Designing a minibinder against a GCN5 family N-acetyltransferase

This site on a gammaproteobacterial GCN5 family N-acetyltransferase asks a binder to satisfy several kinds of chemistry at once. Nonpolar helical surfaces lie beside strands with backbone groups available for hydrogen bonding, and acidic and basic side chains surround both. Covering the nonpolar parts risks burying polar groups without partners.

Target sequence: MYTVTDIAPTDAEFTALIAALDAWQETLYPAESNHLLDLSQLPPQTVIALVIRSAQGEAVGCGAIVLSEEGFGEMKRVYIDPQHRGQQLGEKLLAALEAKARQRDCHTLRLETGIHQHAAITLYTRNGYQTRCAFAPYQPDPLSVFMEKPLFADLRSAAL

Starting binder, 86 residues: GEEERRRRAIERLRLPAAAIRKVLVRLYEANRGTPKGESYRRALEELDRLAALIGVISPEEARRRLREFLLRLLELMGEDSVLFTR

Computed backbone of the complex, before any changes:
């Protein structure tokens, strides 16, 4: 039905989705609060990029992780097309991203989102992400919410 | 020059308006016959009126109105599955 697969950050379909999302962000938030990293210019081994597709092959969502040397990963450019609501695609995408991060020995996933992204904050909260203070390179910003989830805790719980 | 900067400002408003319109059409179609679907239909009409003003009113005022519209739209969507992470 819905599938999640790897995609190159330079792929035209992925970059077109990101351009649409960036247009929303630029309208909602001032430039100094948007942290629009160009994933295609990062070393490829530091970027995990996933696309979620409908049964008809339409890209209906995406997400990426930028991995750091300290075993952290930052989720970036997470998007789900709203026409496919009621299919738990947010949870499906998060599970895939977390699985990829675990495969890369990432012990903690972090994220920054805008305060007006209530649906995203709700999704992350119910999937074990907790609010935290800003993390490098970010400064505190009243328009931002910072969250993180330790991935080792999930593995230890399952092993018990 | 100044005319080129104005043209680019208008383009930077029309692109997100068009992207938002596509999402709204899909939300309306998915919710036809429900109160939330009617809310999406009204939002689509409001967006069309706003988009018609781009290039007519100042780019600063058009951006302000589009931002206010988007904030209301995000509240309307609630837990409907539009996720945005930087």
């Amino acid at each position: 039905m819905y599938t999640v697969t790897d995609i190159a950050p330079t792929d035209a379909e992925f970059t077109a989705l990101i351009a649409a999302l960036d247009a929303w962000q630029e309208t909602l938030y001032p430039a100094e609060s948007n942290h629009l990293l160009d994933l295609s210019q990062l070393p490829p081994q530091t970027v995990i990029a996933l696309v979620i597709r409908s049964a008809q092959g339409e890209a209906v969502g995406c997400g990426a992780i930028v991995l750091s040397e300290e075993g952290f990963g930052e989720m970036k450019r997470v998007y789900i097309d709203p026409q496919h609501r009621g299919q738990q695609l947010g949870e499906k995408l998060l599970a895939a991203l977390e699985a990829k991060a675990r495969q890369r020995d990432c012990h903690t996933l972090r994220l920054e989102t805008g305060i007006h992204q209530h649906a995203a904050i709700t999704l992350y909260t119910r999937n074990g992400y907790q609010t935290r203070c800003a993390f490098a390179p970010y400064q505190p910003d009243p328009l931002s919410v910072f969250m993180e989830k330790p991935l080792f805790a999930d593995l230890r719980s399952a092993a018990l | 020059g100044e005319e080129e900067r104005r043209r680019r400002a208008i383009e930077r408003l029309r692109l997100p308006a068009a992207a938002i319109r596509k999402v709204l059409v899909r939300l309306y179609e998915a919710n036809r016959g429900t109160p939330k679907g009617e809310s999406y239909r009204r939002a689509l009409e409001e967006l069309d009126r706003l988009a018609a003003l781009i290039g007519v009113i100042s780019p600063e005022e058009a951006r302000r109105r589009l931002r206010e519209f988007l904030l209301r739209l995000l509240e309307l969507m609630g837990e409907d599955s539009v996720l945005f992470t930087r």

All structures and binding effects described here are computed estimates that have not been tested experimentally. Each step modifies the reference, meaning the leading design at that point, and is compared with it.

Step 1. A30S, in the binder's first helix, is predicted to be tolerated. The alanine only grazes target R85, and the serine finds no consistent partner, so its hydroxyl appears to add nothing. The starting design remains the reference.

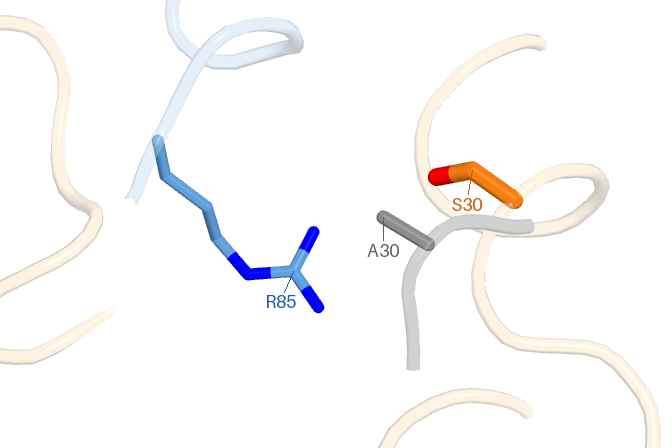
A30S near target R85, with the old side chain in gray, the new one in orange and target residues in blue. Dashes in these pictures mark polar contacts in a single prediction; some don't hold up in repeat predictions, and the text doesn't count them.

Step 2. With L66F and L71R in the third helix, the modelled interface deteriorates. Binder L66 rests against target T27, and binder L71 against target L28 and H116. The variant cannot be placed reliably, so its contacts are unknown. Added bulk or a charge beside a nonpolar patch could be responsible, and neither substitution is kept.

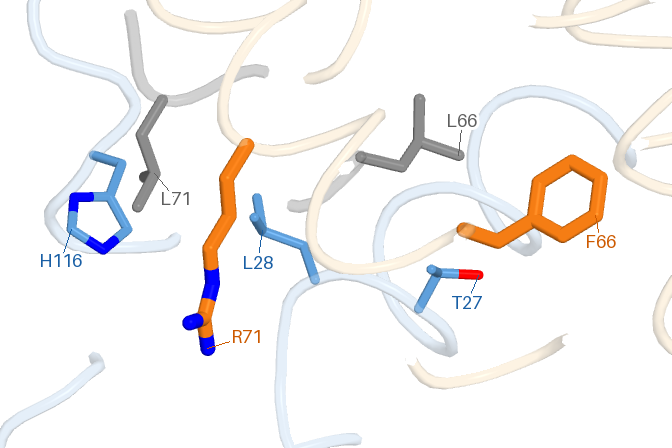
L66F and L71R with target T27, L28 and H116.

Step 3. L27D in the first helix and F84Y in the binder's strand are together predicted to be tolerated. Position 27 trades nonpolar contact with target P82 for a salt bridge to target R85. The tyrosine leaves the phenylalanine's site among target L21, W24 and Q117 for target V78, I80, A120 and L123, suggesting that the strand shifts. Gains and losses may cancel, and the reference stands.

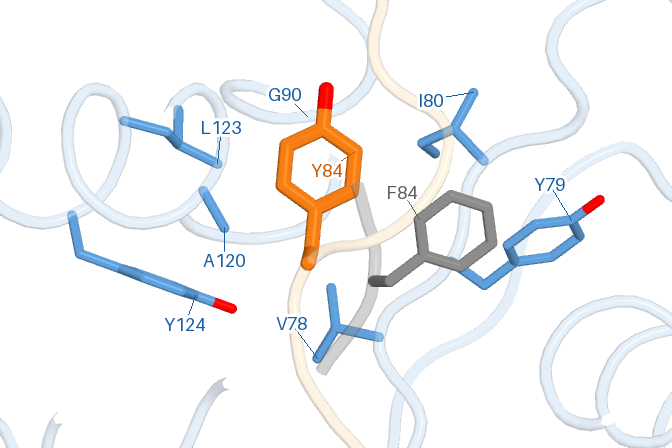
F84Y with target residues including V78, I80, A120 and L123.

Step 4. R63F, in the third helix, is predicted to be damaging and is discarded. The arginine donates a hydrogen bond to the backbone of target E26, which a phenyl ring cannot do. That loss is a plausible cause, although the variant's placement is too uncertain to show what the ring does.

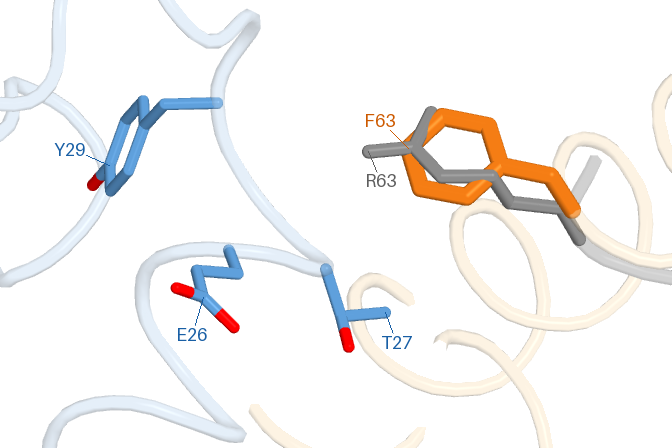
R63F with target E26, T27 and Y29.

Step 5. The modelled interface improves with F84M and R86G, and this variant becomes the reference. The flexible methionine keeps the ring's contacts with target L21, W24 and Q117. The terminal glycine gives up a salt bridge to target E112 but pairs with the backbone of target R77. Nearby, binder L83 gains a backbone hydrogen bond to target I80 and binder V82 reaches target W24, while binder D80 loses its salt bridge to target R85. Better strand pairing may explain the gain, which cannot be assigned to either substitution.

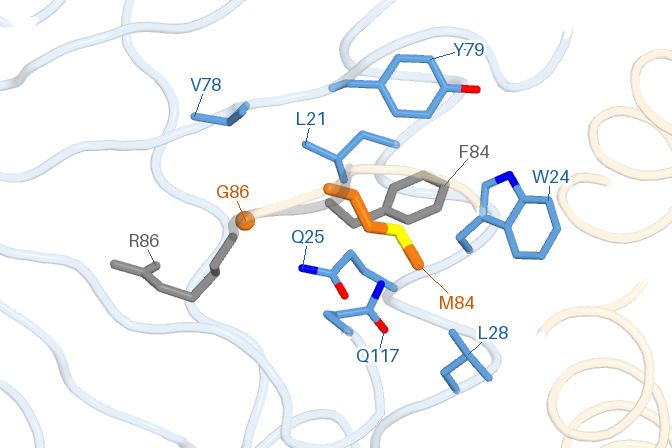
F84M and R86G with target residues including L21, W24 and Q117.

Step 6. P16N in the first helix and L83V in the strand are predicted to be strongly advantageous, and both are carried forward. The asparagine keeps the proline's contact with target A23 and adds a hydrogen bond to target E26. The smaller valine retains target I80 and A120 but no longer reaches target R85, A119 or L123, while binder T85 gains a hydrogen bond to target T113. Removing a helical proline and installing a strand-favoring valine could each help, but their effects are not separated.

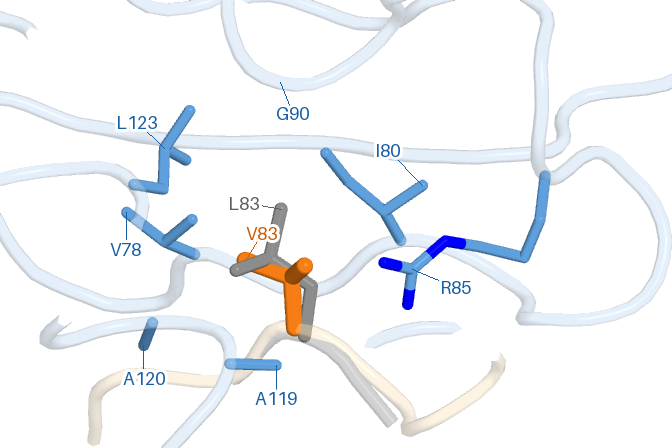
L83V with target residues including I80, A119, A120 and L123.

Step 7. On combining N16T and M84V, the modelled interface deteriorates sharply. The threonine still touches target A23 but loses the hydrogen bond to target E26. The valine keeps the methionine's neighbors and adds target Q25 and Y79, so a wider set of contacts need not mean a better fit. The lost bond or the short, branched side chain at 84 may be the cost. Both are dropped.

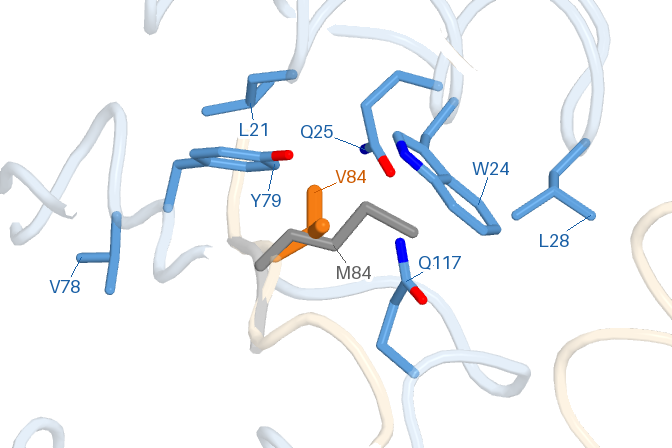
M84V with target residues including L21, W24, Q25 and Y79.

Step 8. G86R restores the terminal arginine and is predicted to be tolerated. It forms a salt bridge to target E112 and hydrogen bonds to target S33, N34 and S144. However, the glycine's backbone bonding to target R77 disappears, as does the bond from binder T85 to target T113. The new polar contacts may merely offset these losses and the cost of shedding water. The reference keeps glycine.

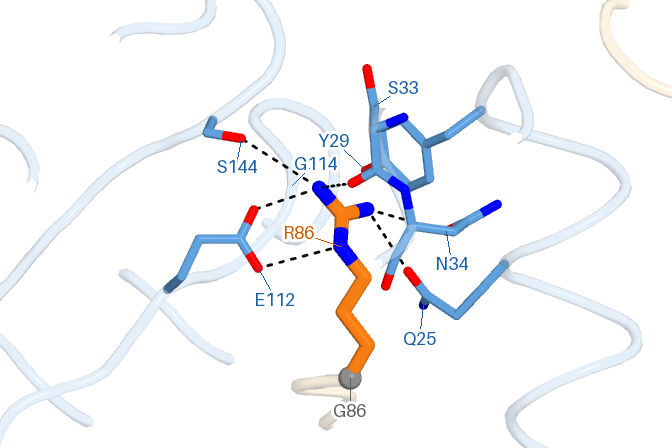
G86R with target residues including S33, N34, E112 and S144.

Step 9. L66M leaves the modelled interface essentially unchanged and is not adopted. Leucine and methionine both just brush target T27 here, consistent with a peripheral position that accepts either nonpolar chain.

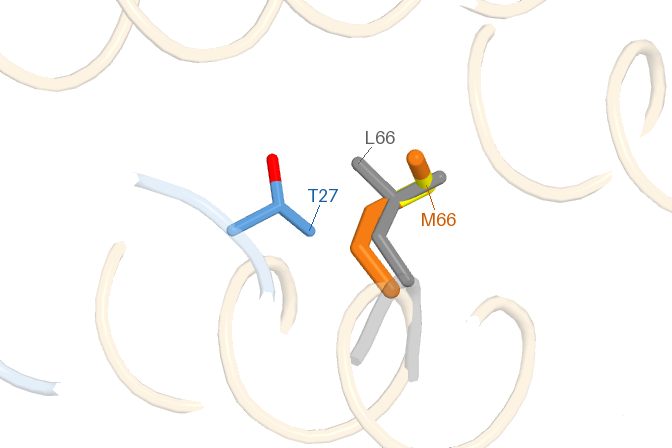
L66M beside target T27.

Step 10. L27F with L71Q is predicted to be severely damaging, and the reference holds. The leucines cover target P82 and target L28 and H116, respectively, and no dependable arrangement emerges for their replacements. As in step 2, a polar residue at 71 accompanies a loss, but a new phenylalanine elsewhere again prevents assigning blame.

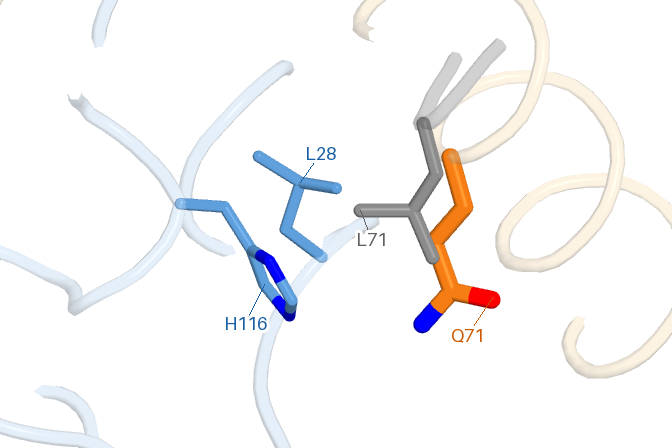
L71Q with target L28 and H116.

Step 11. L70A, in the third helix, is predicted to be advantageous and enters the reference. The leucine touches target W24, T27 and L28, whereas the alanine touches only L28. Meanwhile, binder I20 moves from target A23 onto target W24 and T27, and binder V23 gains target W24. The smaller side chain seems to make room for the first helix to settle against the target.

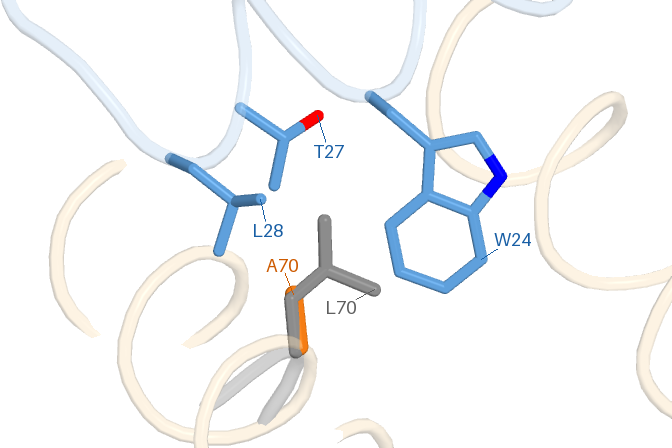
L70A with target W24, T27 and L28.

Step 12. N31R, in the first helix, is predicted to be tolerated. The asparagine has no persistent partner in the reference, and the arginine brings its positive charge near target R85. Solvent at this edge may soften the repulsion, but there is no gain to carry forward.

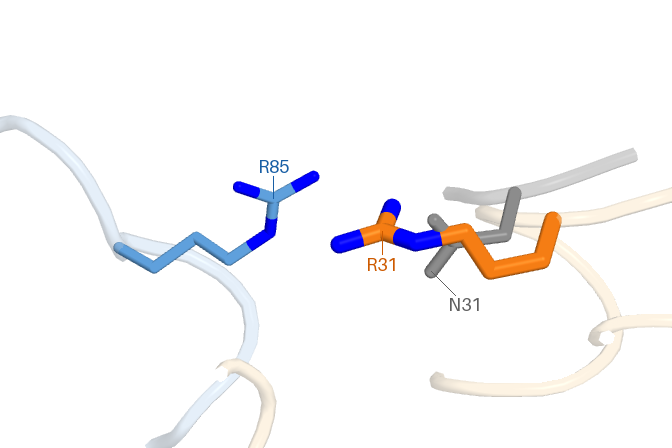
N31R near target R85.

Step 13. The modelled interface deteriorates markedly with A70L and T85S, and neither is retained. Leucine reclaims target W24 and T27 while binder I20 and V23 lose their new contacts, reversing step 11. The serine preserves backbone pairing and the hydrogen bond to target Y124 but, lacking threonine's methyl group, loses side-chain contact with target V78 and T113. Renewed crowding at 70 probably contributes, and looser packing at 85 may add to it.

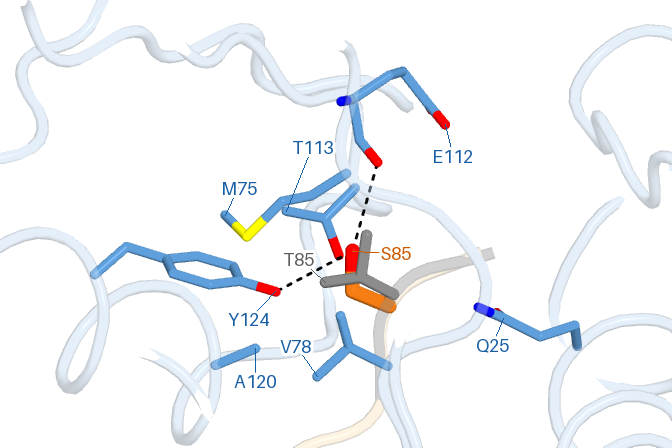
T85S with target residues including V78, T113 and Y124.

Step 14. V83I and M84F enlarge neighboring strand residues and are predicted to be tolerated. The isoleucine extends to target R85, A119 and L123. The phenylalanine keeps target W24 and Q117 and adds target Q25, L28 and Y79, but loses target L21 and the backbone hydrogen bond to target T113. The extra bulk brings no net predicted benefit, so the reference stays.

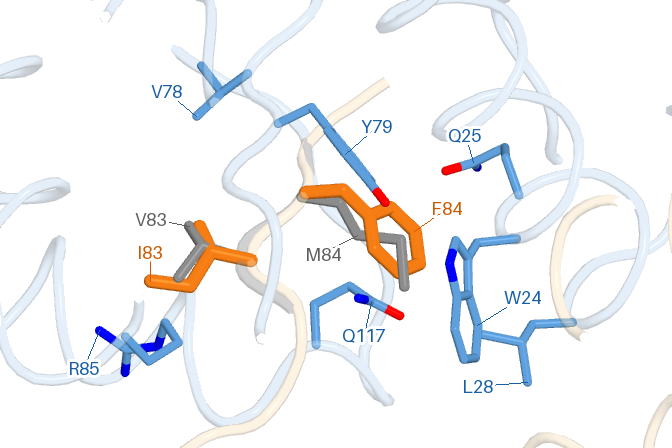
V83I and M84F with target residues including W24, L28, Y79 and R85.

Step 15. L66R is predicted to be damaging and is set aside. The leucine, now resting on target T27, gives way to an arginine that hardly reaches it, and binder V23 loses target W24. Since methionine is tolerated in step 9, charge may suit this position poorly, although these small contact changes explain little.

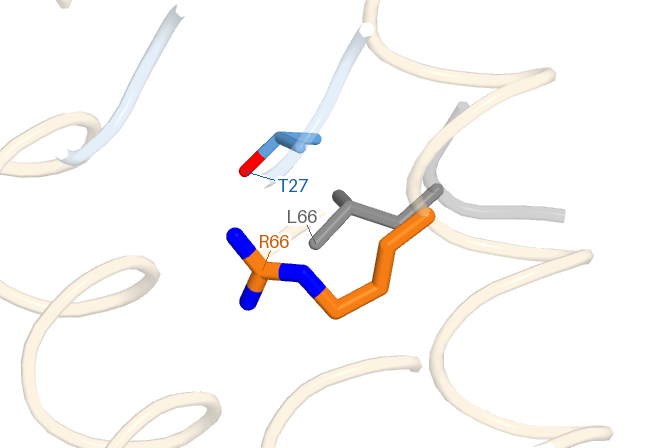
L66R beside target T27.

Step 16. With G78D in the loop before the strand and T85S, the modelled interface deteriorates. The glycine has no regular target partner, and the aspartate only skims target H118. The serine keeps its hydrogen bonds to target T113 and Y124 but loses side-chain contact with target V78 and backbone pairing with target R77. The missing methyl is again a suspect, as is reduced loop flexibility. The reference is unchanged.

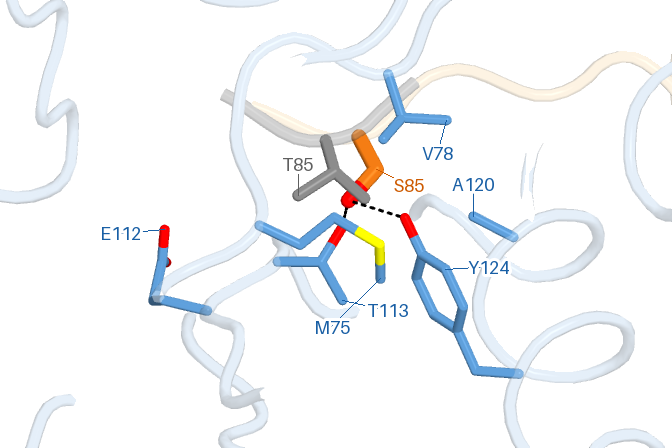
T85S with target residues including V78, E112, T113 and Y124.

Step 17. N31R and G86R together are predicted to be tolerated, as each is alone. Binder R31, replacing an unpartnered asparagine, touches the similarly charged target R85. Binder R86 adds a salt bridge to target E112 and hydrogen bonds to target Q25, S33, N34 and S144, but binder T85 again loses target T113. This apparently even exchange is not adopted.

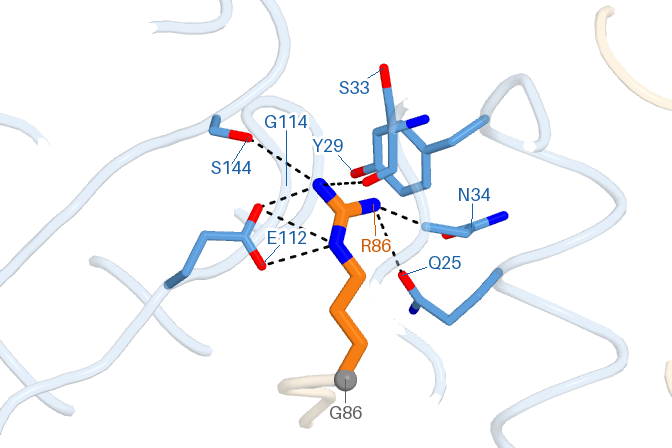
G86R with target residues including Q25, N34, E112 and S144.

The best design overall comes from step 11 and carries P16N, L70A, L83V, F84M and R86G. Its modelled interface is confidently placed and greatly improved over the start.

Final sequence: GEEERRRRAIERLRLNAAAIRKVLVRLYEANRGTPKGESYRRALEELDRLAALIGVISPEEARRRLREFALRLLELMGEDSVVMTG

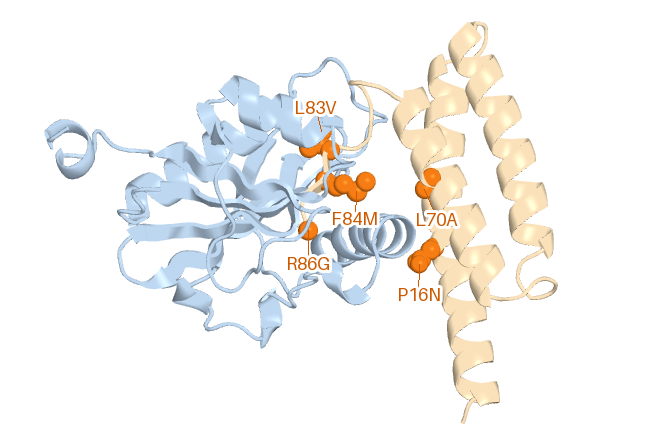
The final complex, with the target in pale blue, the binder in pale orange and side chains that differ from the start as orange spheres.

For this target, the predictions favor a binder strand whose residues 83 to 86 pair with the backbone of target R77, V78 and I80. The preferred combination has a compact valine at 83 against target I80 and A120, methionine at 84 against target L21, W24 and Q117, and threonine at 85, offering a methyl to target V78 and a hydroxyl to target T113 and Y124. Glycine suffices at 86.

On the helices, the predictions favor nonpolar side chains at binder 20, 23, 66, 71, 73 and 74 around target W24, T27 and L28, with a small alanine at 70 leaving room for them. Asparagine at binder 16 supplies a hydrogen bond to target E26, and binder R12 and R26 form salt bridges to target E26 and D81.

The clearest substitutions to avoid are phenylalanine at binder 63, arginine at 66 and a return to leucine at 70. Polar residues at 71, valine at 84 and serine at 85 also look unfavorable, though they appear only in pairs of substitutions. Extra arginines at 31 and 86 bring no predicted advantage.